The surface at issue lies on the beta-sandwich domain of an ATP synthase delta/epsilon subunit from Clostridia. It spans several strands and their adjoining loops, mixing hydrophobic side chains with small polar and charged ones. The binder is a nanobody of 123 residues, numbered sequentially along the chain rather than by an antibody scheme. All structures and binding outcomes here are computed predictions, not experimental measurements.

Target sequence: MKAGGIMENSLHLKIITPNKTFYDGDIDSVIVKTTGGERQILKNRRPFSAEIIEGNIKIKSEKSTELVFSTGGFISSEYENVVILTKMAKNVD

Starting nanobody: QVQLVESGGGLAKPGGSLRLSCVATGTISRILTMGWYRQAPGKDRELVAEITYRGKIEYADSVKGRFTISRDDAKNAVYLQMSDLKSEDTAVYYCNILAGFHFLGTLKFGFYWGQGTRVTVSS

Here is the predicted structure of the unmutated complex.
């Protein structure tokens, strides 16, 4: 057990393409562009799902923010689990 | 659950034709994309053709001009018309869809795969 709140801040994110799992890791939050606007996904929020549009997915961890370009798709979030389904994803430097 | 039933594979000679069909059944609210992938022995699975619900079509370069994808939304079906077949087209062909269904009041989406249909092109 780590001392204190690291366990409280973990979301588990998977970004899945038809051929493979592109991303699989623990994160603090993720920001996506949906058809209904930009949304930030946090731990222990109500279940959420939406169609996402082409753009950057922002993955926030204690140490860094990662950018992943996606051609769009769908996001589903339940409790600490977040799944993004997209045809194509790539890291953005 | 969503179930994909593929048909139309088999043996063909070079220059021949085959038509693949894939029908999605089960509790389906919406299908965003439908498509075909293939995997030859010792190779990675690759996209062959894909069609979105908005009608956008993408083909692998190796099949452009020879293969035609279409979808029938009334039947939840996708087809691949394969013409001018070559030995390099020998592979297991998989139907793939991005589809949604309701589970416990929530709309869930996922990629679904057929079990595959074998296409063999040989002299």
């Amino acid at each position: 057990m780590k001392a204190g709140g690291i366990m409280e801040n973990s979301l588990h994110l998977k970004i899945i393409t038809p051929n493979k799992t592109f991303y699989d890791g623990d994160i603090d939050s993720v920001i996506v562009k949906t058809t209904g606007g930009e949304r930030q996904i946090l731990k222990n929020r109500r279940p959420f799902s939406a169609e996402i549009i082409e753009g950057n997915i922002k993955i926030k961890s204690e140490k860094s923010t990662e950018l992943v370009f996606s051609t769009g798709g769908f996001i589903s979030s339940e409790y600490e689990n977040v799944v993004i389904l997209t045809k194509m994803a790539k890291n953005v430097d | 659950q969503v179930q994909l039933v593929e048909s139309g594979g088999g043996l063909a000679k070079p220059g021949g034709s085959l038509r693949l069909s894939c029908v999605a059944t089960g509790t389906i609210s919406r299908i965003l994309t439908m498509g075909w992938y293939r995997q030859a022995p010792g190779k990675d699975r690759e996209l062959v053709a894909e069609i979105t619900y908005r009608g956008k079509i993408e083909y692998a370069d190796s099949v452009k001009g020879r293969f035609t994808i279409s979808r029938d939304d009334a039947k939840n079906a996708v087809y691949l018309q394969m013409s001018d077949l070559k030995s390099e087209d020998t592979a297991v062909y998989y139907c793939n869809i991005l589809a949604g269904f309701h589970f416990l009041g929530t709309l869930k989406f996922g990629f679904y795969w057929g079990q595959g249909t074998r296409v063999t092109v040989s002299s």

The starting nanobody has no reliably predicted position on the target. Each variant is made from, and compared with, the working design, meaning the best one so far.

## Variant 1: E50Q and E58Q

With E50Q and E58Q, predicted binding drops. Both mutations turn a CDR2 acid into a neutral amide of similar size. Neither parent nor variant docks convincingly, so no particular contact accounts for the decline.

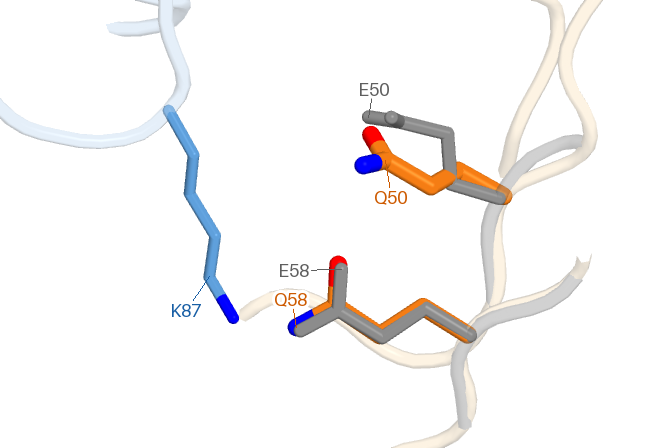
E50Q and E58Q with target K87, the old binder laid onto the new pose; in all close-ups old side chains are gray, new ones orange and target residues blue. Each close-up shows one of several predicted models, with close polar atoms joined by dashes; the discussion ignores those that don't recur across predictions.

## Variant 2: R30L, F109W, G110I and F111Y

The binder carrying R30L, F109W, G110I and F111Y underperforms the working design in modelled binding. CDR1 loses a positive charge and three consecutive CDR3 residues grow larger. Placement stays uncertain, and the four effects cannot be separated.

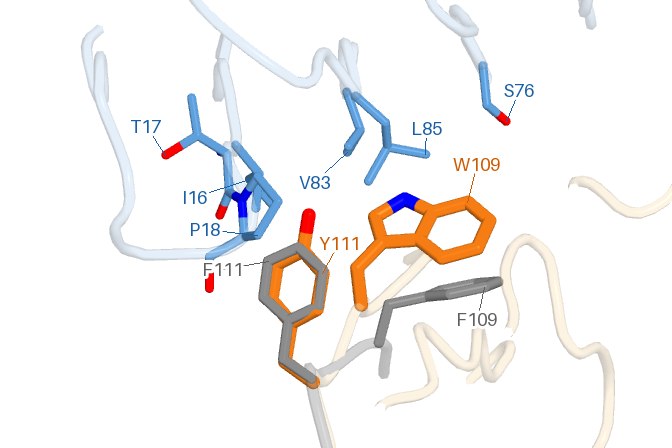
F111Y and F109W with target I16, P18, S76 and L85, the old binder laid onto the new pose.

## Variant 3: T106F and L107F

For predicted binding, T106F and L107F together are beneficial, and the pair enters the working design. The nanobody now takes a definite position. Its new F107 rests against target F74, while F106 finds no consistent partner. Contact between aromatic rings may help settle CDR3, though neither mutation is tested alone.

Other binder residues can now be placed too. L98 and F109 also meet target F74 and L85, F111 lies between target P18 and L85, and R30 forms a salt bridge with target E51.

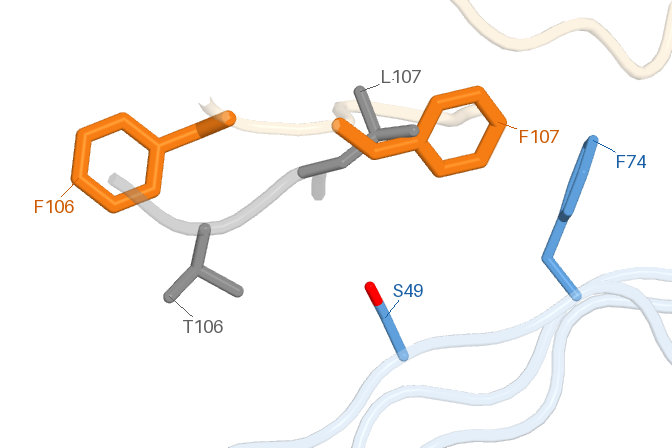
L107F and T106F with target S49 and F74.

## Variant 4: F111W

F111W pushes computed binding sharply downward. The CDR3 phenylalanine lies against target I16, T17, P18, L85, T86 and K87; with tryptophan, the complex loses its defined arrangement. The larger ring may be hard to accommodate with the surrounding binder residues as they stand.

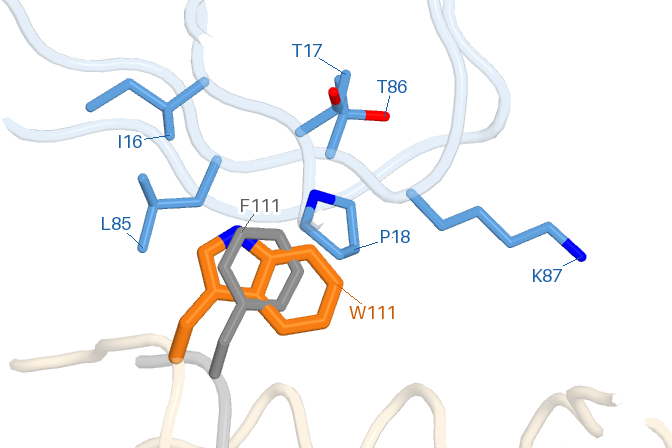
F111W with target I16, T17, P18, L85, T86 and K87.

## Variant 5: G35K, F107L, F109V and F111L

The variant with G35K, F107L, F109V and F111L is expected to bind far less avidly than the working design. Three CDR3 rings that cover the target from F74 to P18 become smaller aliphatic groups, and a lysine replaces a CDR1 glycine that grazes target K87. Lost packing or charge repulsion could each explain why docking becomes unreliable.

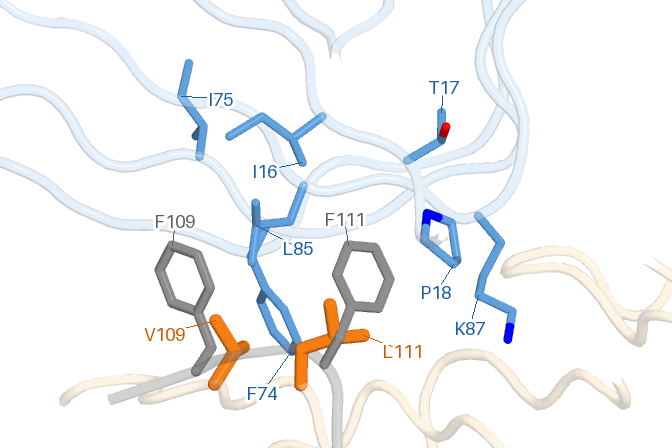
F109V and F111L with target P18, F74, I75 and L85, the variant laid onto the earlier design's pose.

## Variant 6: G100D

With G100D, predicted binding drops steeply. The CDR3 glycine only brushes target F74, yet aspartate here leaves the binder without a clear placement. A carboxylate is costly to strip of water and gains little beside a phenyl ring, which may be the difficulty.

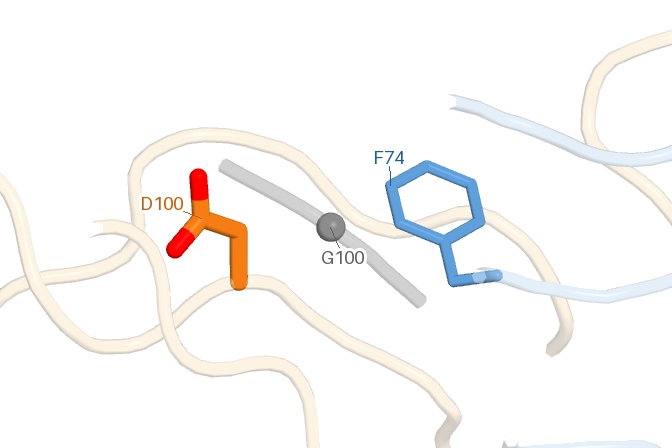
G100D with target F74.

## Variant 7: R30K and G35K

Carrying R30K and G35K, the binder falls far short of the working design in the model and no longer docks reliably. Lysine keeps the charge with which R30 pairs with target E51, but offers fewer hydrogen bonds. G35K again puts a positive charge near target K87; it appears in two heavy losses, though never alone.

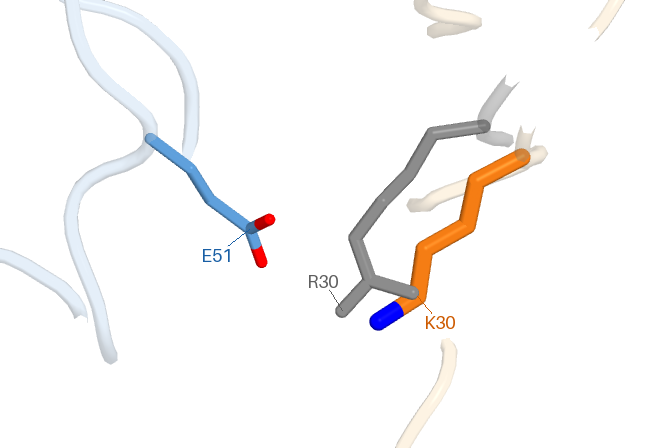
R30K with target E51, the variant laid onto the earlier design's pose.

## Variant 8: R54N and L98D

For modelled binding, R54N with L98D is severely detrimental. R54 in CDR2 has no regular target partner at this stage, whereas L98 in CDR3 sits against target F74, L85, T86 and K87. Placing an acid on that largely hydrophobic patch is the likelier reason the pose is lost.

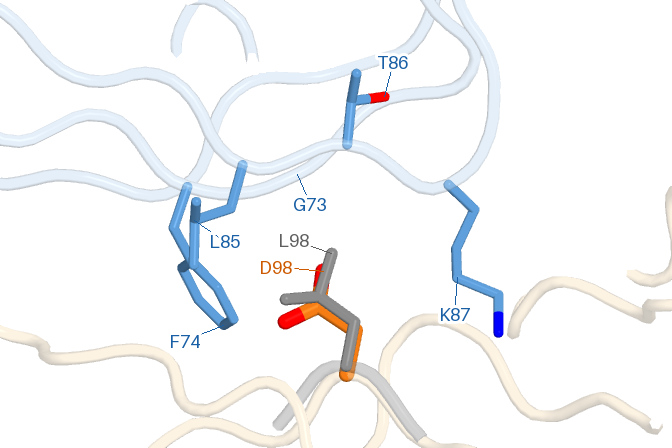
L98D with target F74, L85, T86 and K87, the variant laid onto the earlier design's pose.

## Variant 9: L32V

L32V moves predicted binding downward. Leucine at this CDR1 position reaches target E51, G73 and F74, while valine keeps only F74. Both are hydrophobic, so the loss probably reflects valine's shorter reach.

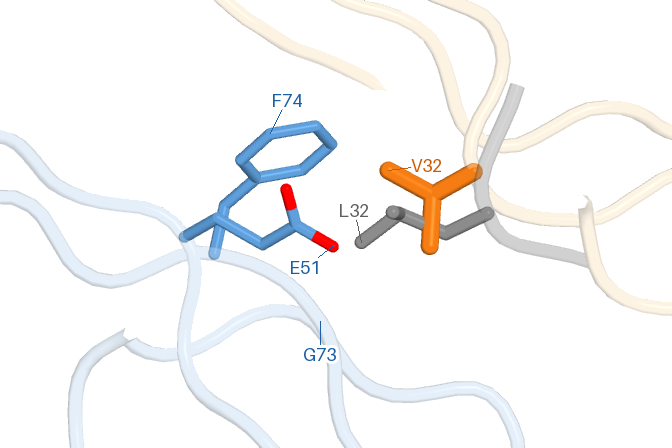
L32V with target E51, G73 and F74.

## Variant 10: T33I and L104R

The T33I and L104R variant is predicted to bind less avidly than the working design, and its position becomes uncertain. T33 in CDR1 touches target K87, while L104 in CDR3 makes no lasting contact. Exchanging a hydroxyl for more hydrocarbon beside the lysine may be unfavorable, but the mutations are not separated.

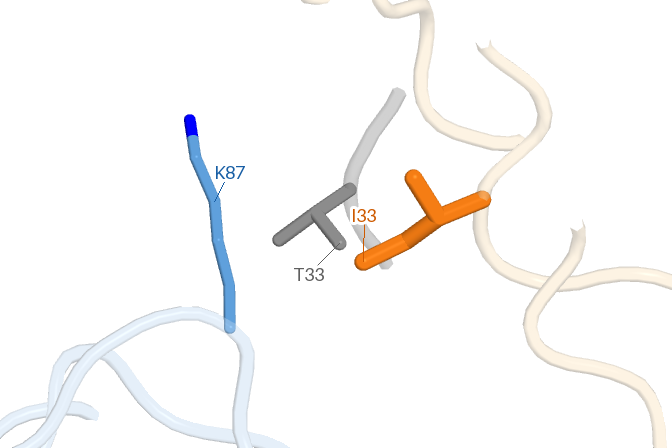
T33I with target K87.

## Variant 11: F109W

With F109W, computed binding falls a long way. The CDR3 phenylalanine fits against target F74, I75, S76 and L85, and tryptophan yields no dependable complex. Since the side chain stays aromatic, the site seems sensitive to size and shape.

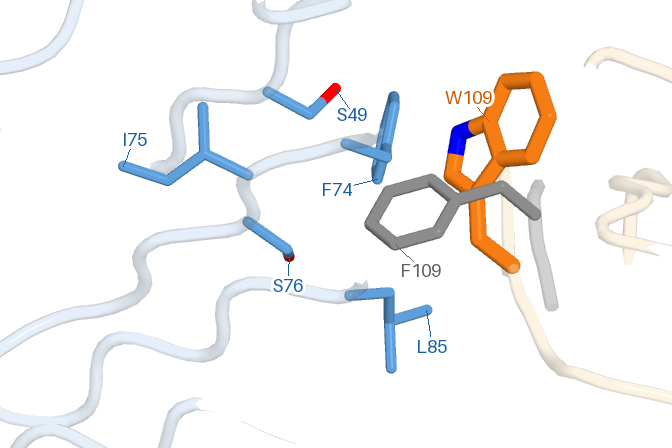
F109W with target S49, F74, I75, S76 and L85.

## Variant 12: R30M, K56I, G100F and F107L

The binder bearing R30M, K56I, G100F and F107L greatly underperforms the working design in predicted binding. It gives up the charge that pairs with target E51 and the F107 ring on target F74, and adds bulk at position 100 beside that same residue. K56 only skims target E54 and F69. Any of these changes might contribute to the loss of a defined pose.

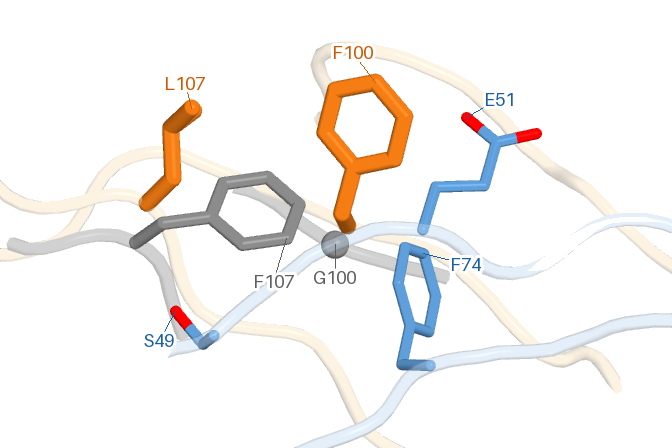
F107L and G100F with target S49, E51 and F74, the variant laid onto the earlier design's pose.

## Variant 13: F109L and F111Y

For computed binding, F109L with F111Y is highly detrimental, and the docking becomes doubtful. Leucine removes the flat ring beside target F74 and I75, while tyrosine adds a hydroxyl to the ring lying by target P18 and L85. Either could disturb the fit.

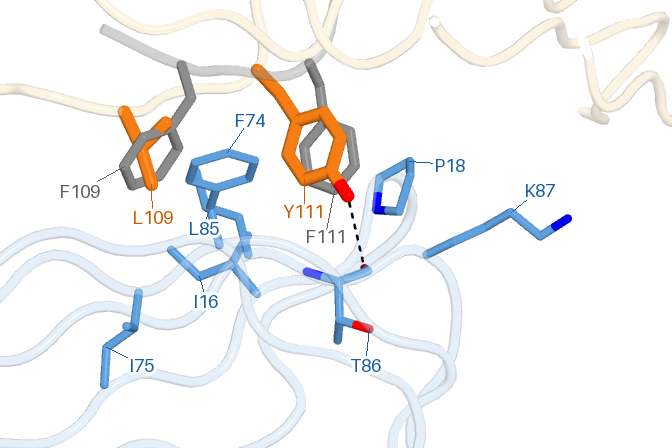
F111Y and F109L with target I16, P18, F74, I75 and L85.

## Variant 14: E50W

E50W pushes predicted binding upward and joins the working design. Both the CDR2 glutamate and its replacement lie against target K87, with no salt bridge in either case. An indole offers a broad face to the lysine's hydrocarbon chain and can attract its charge, which may explain the gain, although the contact partner is unchanged.

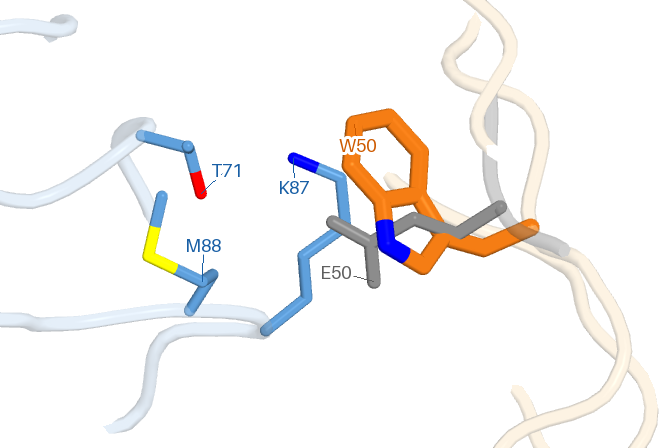
E50W with target T71, K87 and M88.

## Variant 15: L32K, T52D, F107M and F109M

The variant with L32K, T52D, F107M and F109M is expected to bind much less avidly than the working design. Binder positions 32, 107 and 109 all border target F74, and they now offer a charge and two flexible chains in place of a leucine and two rings. T52 has only marginal contact with target K87. Disrupted packing around F74 plausibly explains why no clear pose remains.

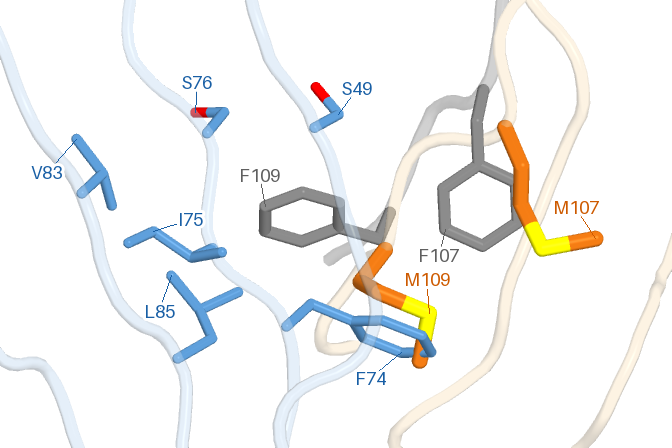
F109M and F107M with target S49, F74, I75, S76 and L85, the variant laid onto the earlier design's pose.

## Variant 16: G100S, L104R, G110A and F111W

With G100S, L104R, G110A and F111W, modelled binding rises, and all four CDR3 mutations are carried forward. W111 keeps the phenylalanine's contacts, touches target K87 and adds a hydrogen bond to the backbone of target I16. A110 grazes target L85 as glycine did, while S100 and R104 have no persistent partners.

The binder also shifts. R54 replaces R30 in the salt bridge with target E51, E58 pairs with target K87, and F106 reaches target P47; L32 loses target E51 and G73. F111W alone was strongly unfavorable in variant 4, so it apparently depends on its context, whether the accompanying mutations or the earlier E50W. No single mutation can take the credit.

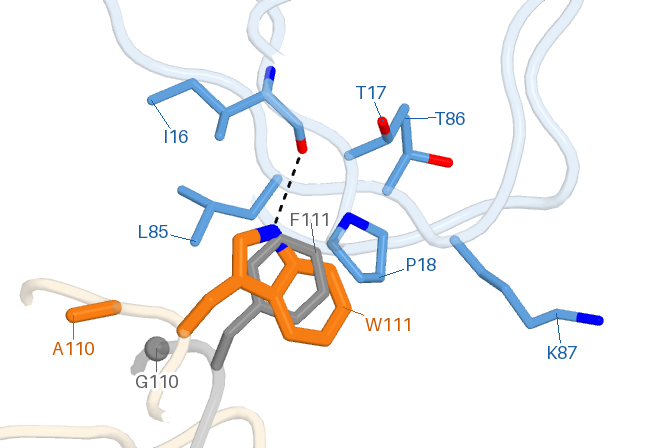
F111W and G110A with target I16, T17, P18, L85, T86 and K87.

## Variant 17: Y53D

Carrying Y53D, the binder is predicted to perform far below the working design. The CDR2 tyrosine leans on target E51 and hydrogen-bonds to it. Aspartate is shorter, probably repelled by the glutamate, and holds no contact. The disturbance spreads: binder E58 loses its salt bridge to target K87, F109 loses target S76, and W111 loses target T86.

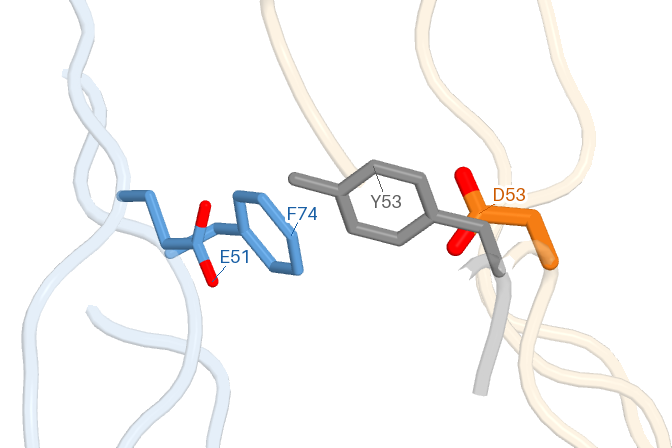
Y53D with target E51 and F74.

## Variant 18: F106L

For predicted binding, F106L is detrimental. The CDR3 phenylalanine now covers target P47, F48, S49 and E78. Leucine retains all but E78, suggesting that the ring's greater reach matters.

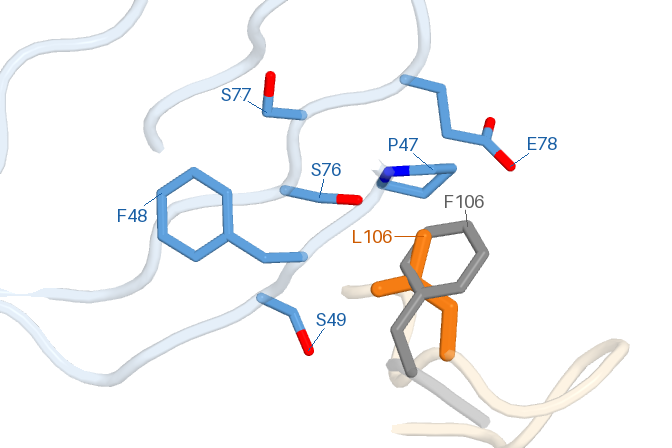
F106L with target P47, F48, S49, S76, S77 and E78.

## What the target favors

The best design is variant 16, which carries T106F, L107F, E50W, G100S, L104R, G110A and F111W. It is predicted to bind far better than the starting nanobody, with moderate confidence in the interface.

Final nanobody: QVQLVESGGGLAKPGGSLRLSCVATGTISRILTMGWYRQAPGKDRELVAWITYRGKIEYADSVKGRFTISRDDAKNAVYLQMSDLKSEDTAVYYCNILASFHFRGFFKFAWYWGQGTRVTVSS

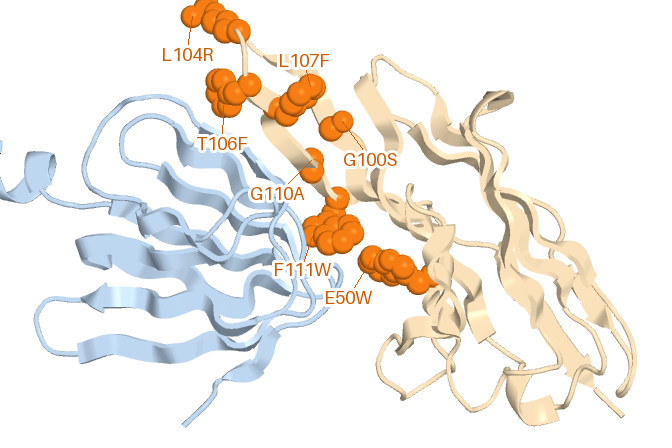
The whole final complex, with the target pale blue, the binder pale orange and side chains that differ from the start as orange spheres.

The predictions favor a hydrophobic center supplied mainly by CDR3. Binder L32, L98 and F109 gather around target F74, with the latter two also covering L85. Phenylalanine suits position 109 and outdoes leucine at 106, beside target P47 and F48. F107 stays, its backbone now hydrogen-bonded to target S49. Position 111 favors an aromatic ring by target I16 and P18, with tryptophan succeeding only in the later context. Framework Y37 and W113 also rest on target P18, and W113 hydrogen-bonds to its backbone.

Around this center, the modelled interface favors complementary partners for the target's charges: Y53 and R54 for target E51, W50 and E58 for target K87, and K108 for target E78. The predictions argue against acids facing target F74 or E51, shortening L32, enlarging F109 and exchanging the CDR3 rings for aliphatic chains. Lysine at binder position 35 also looks unfavorable, though it is tested only in combination.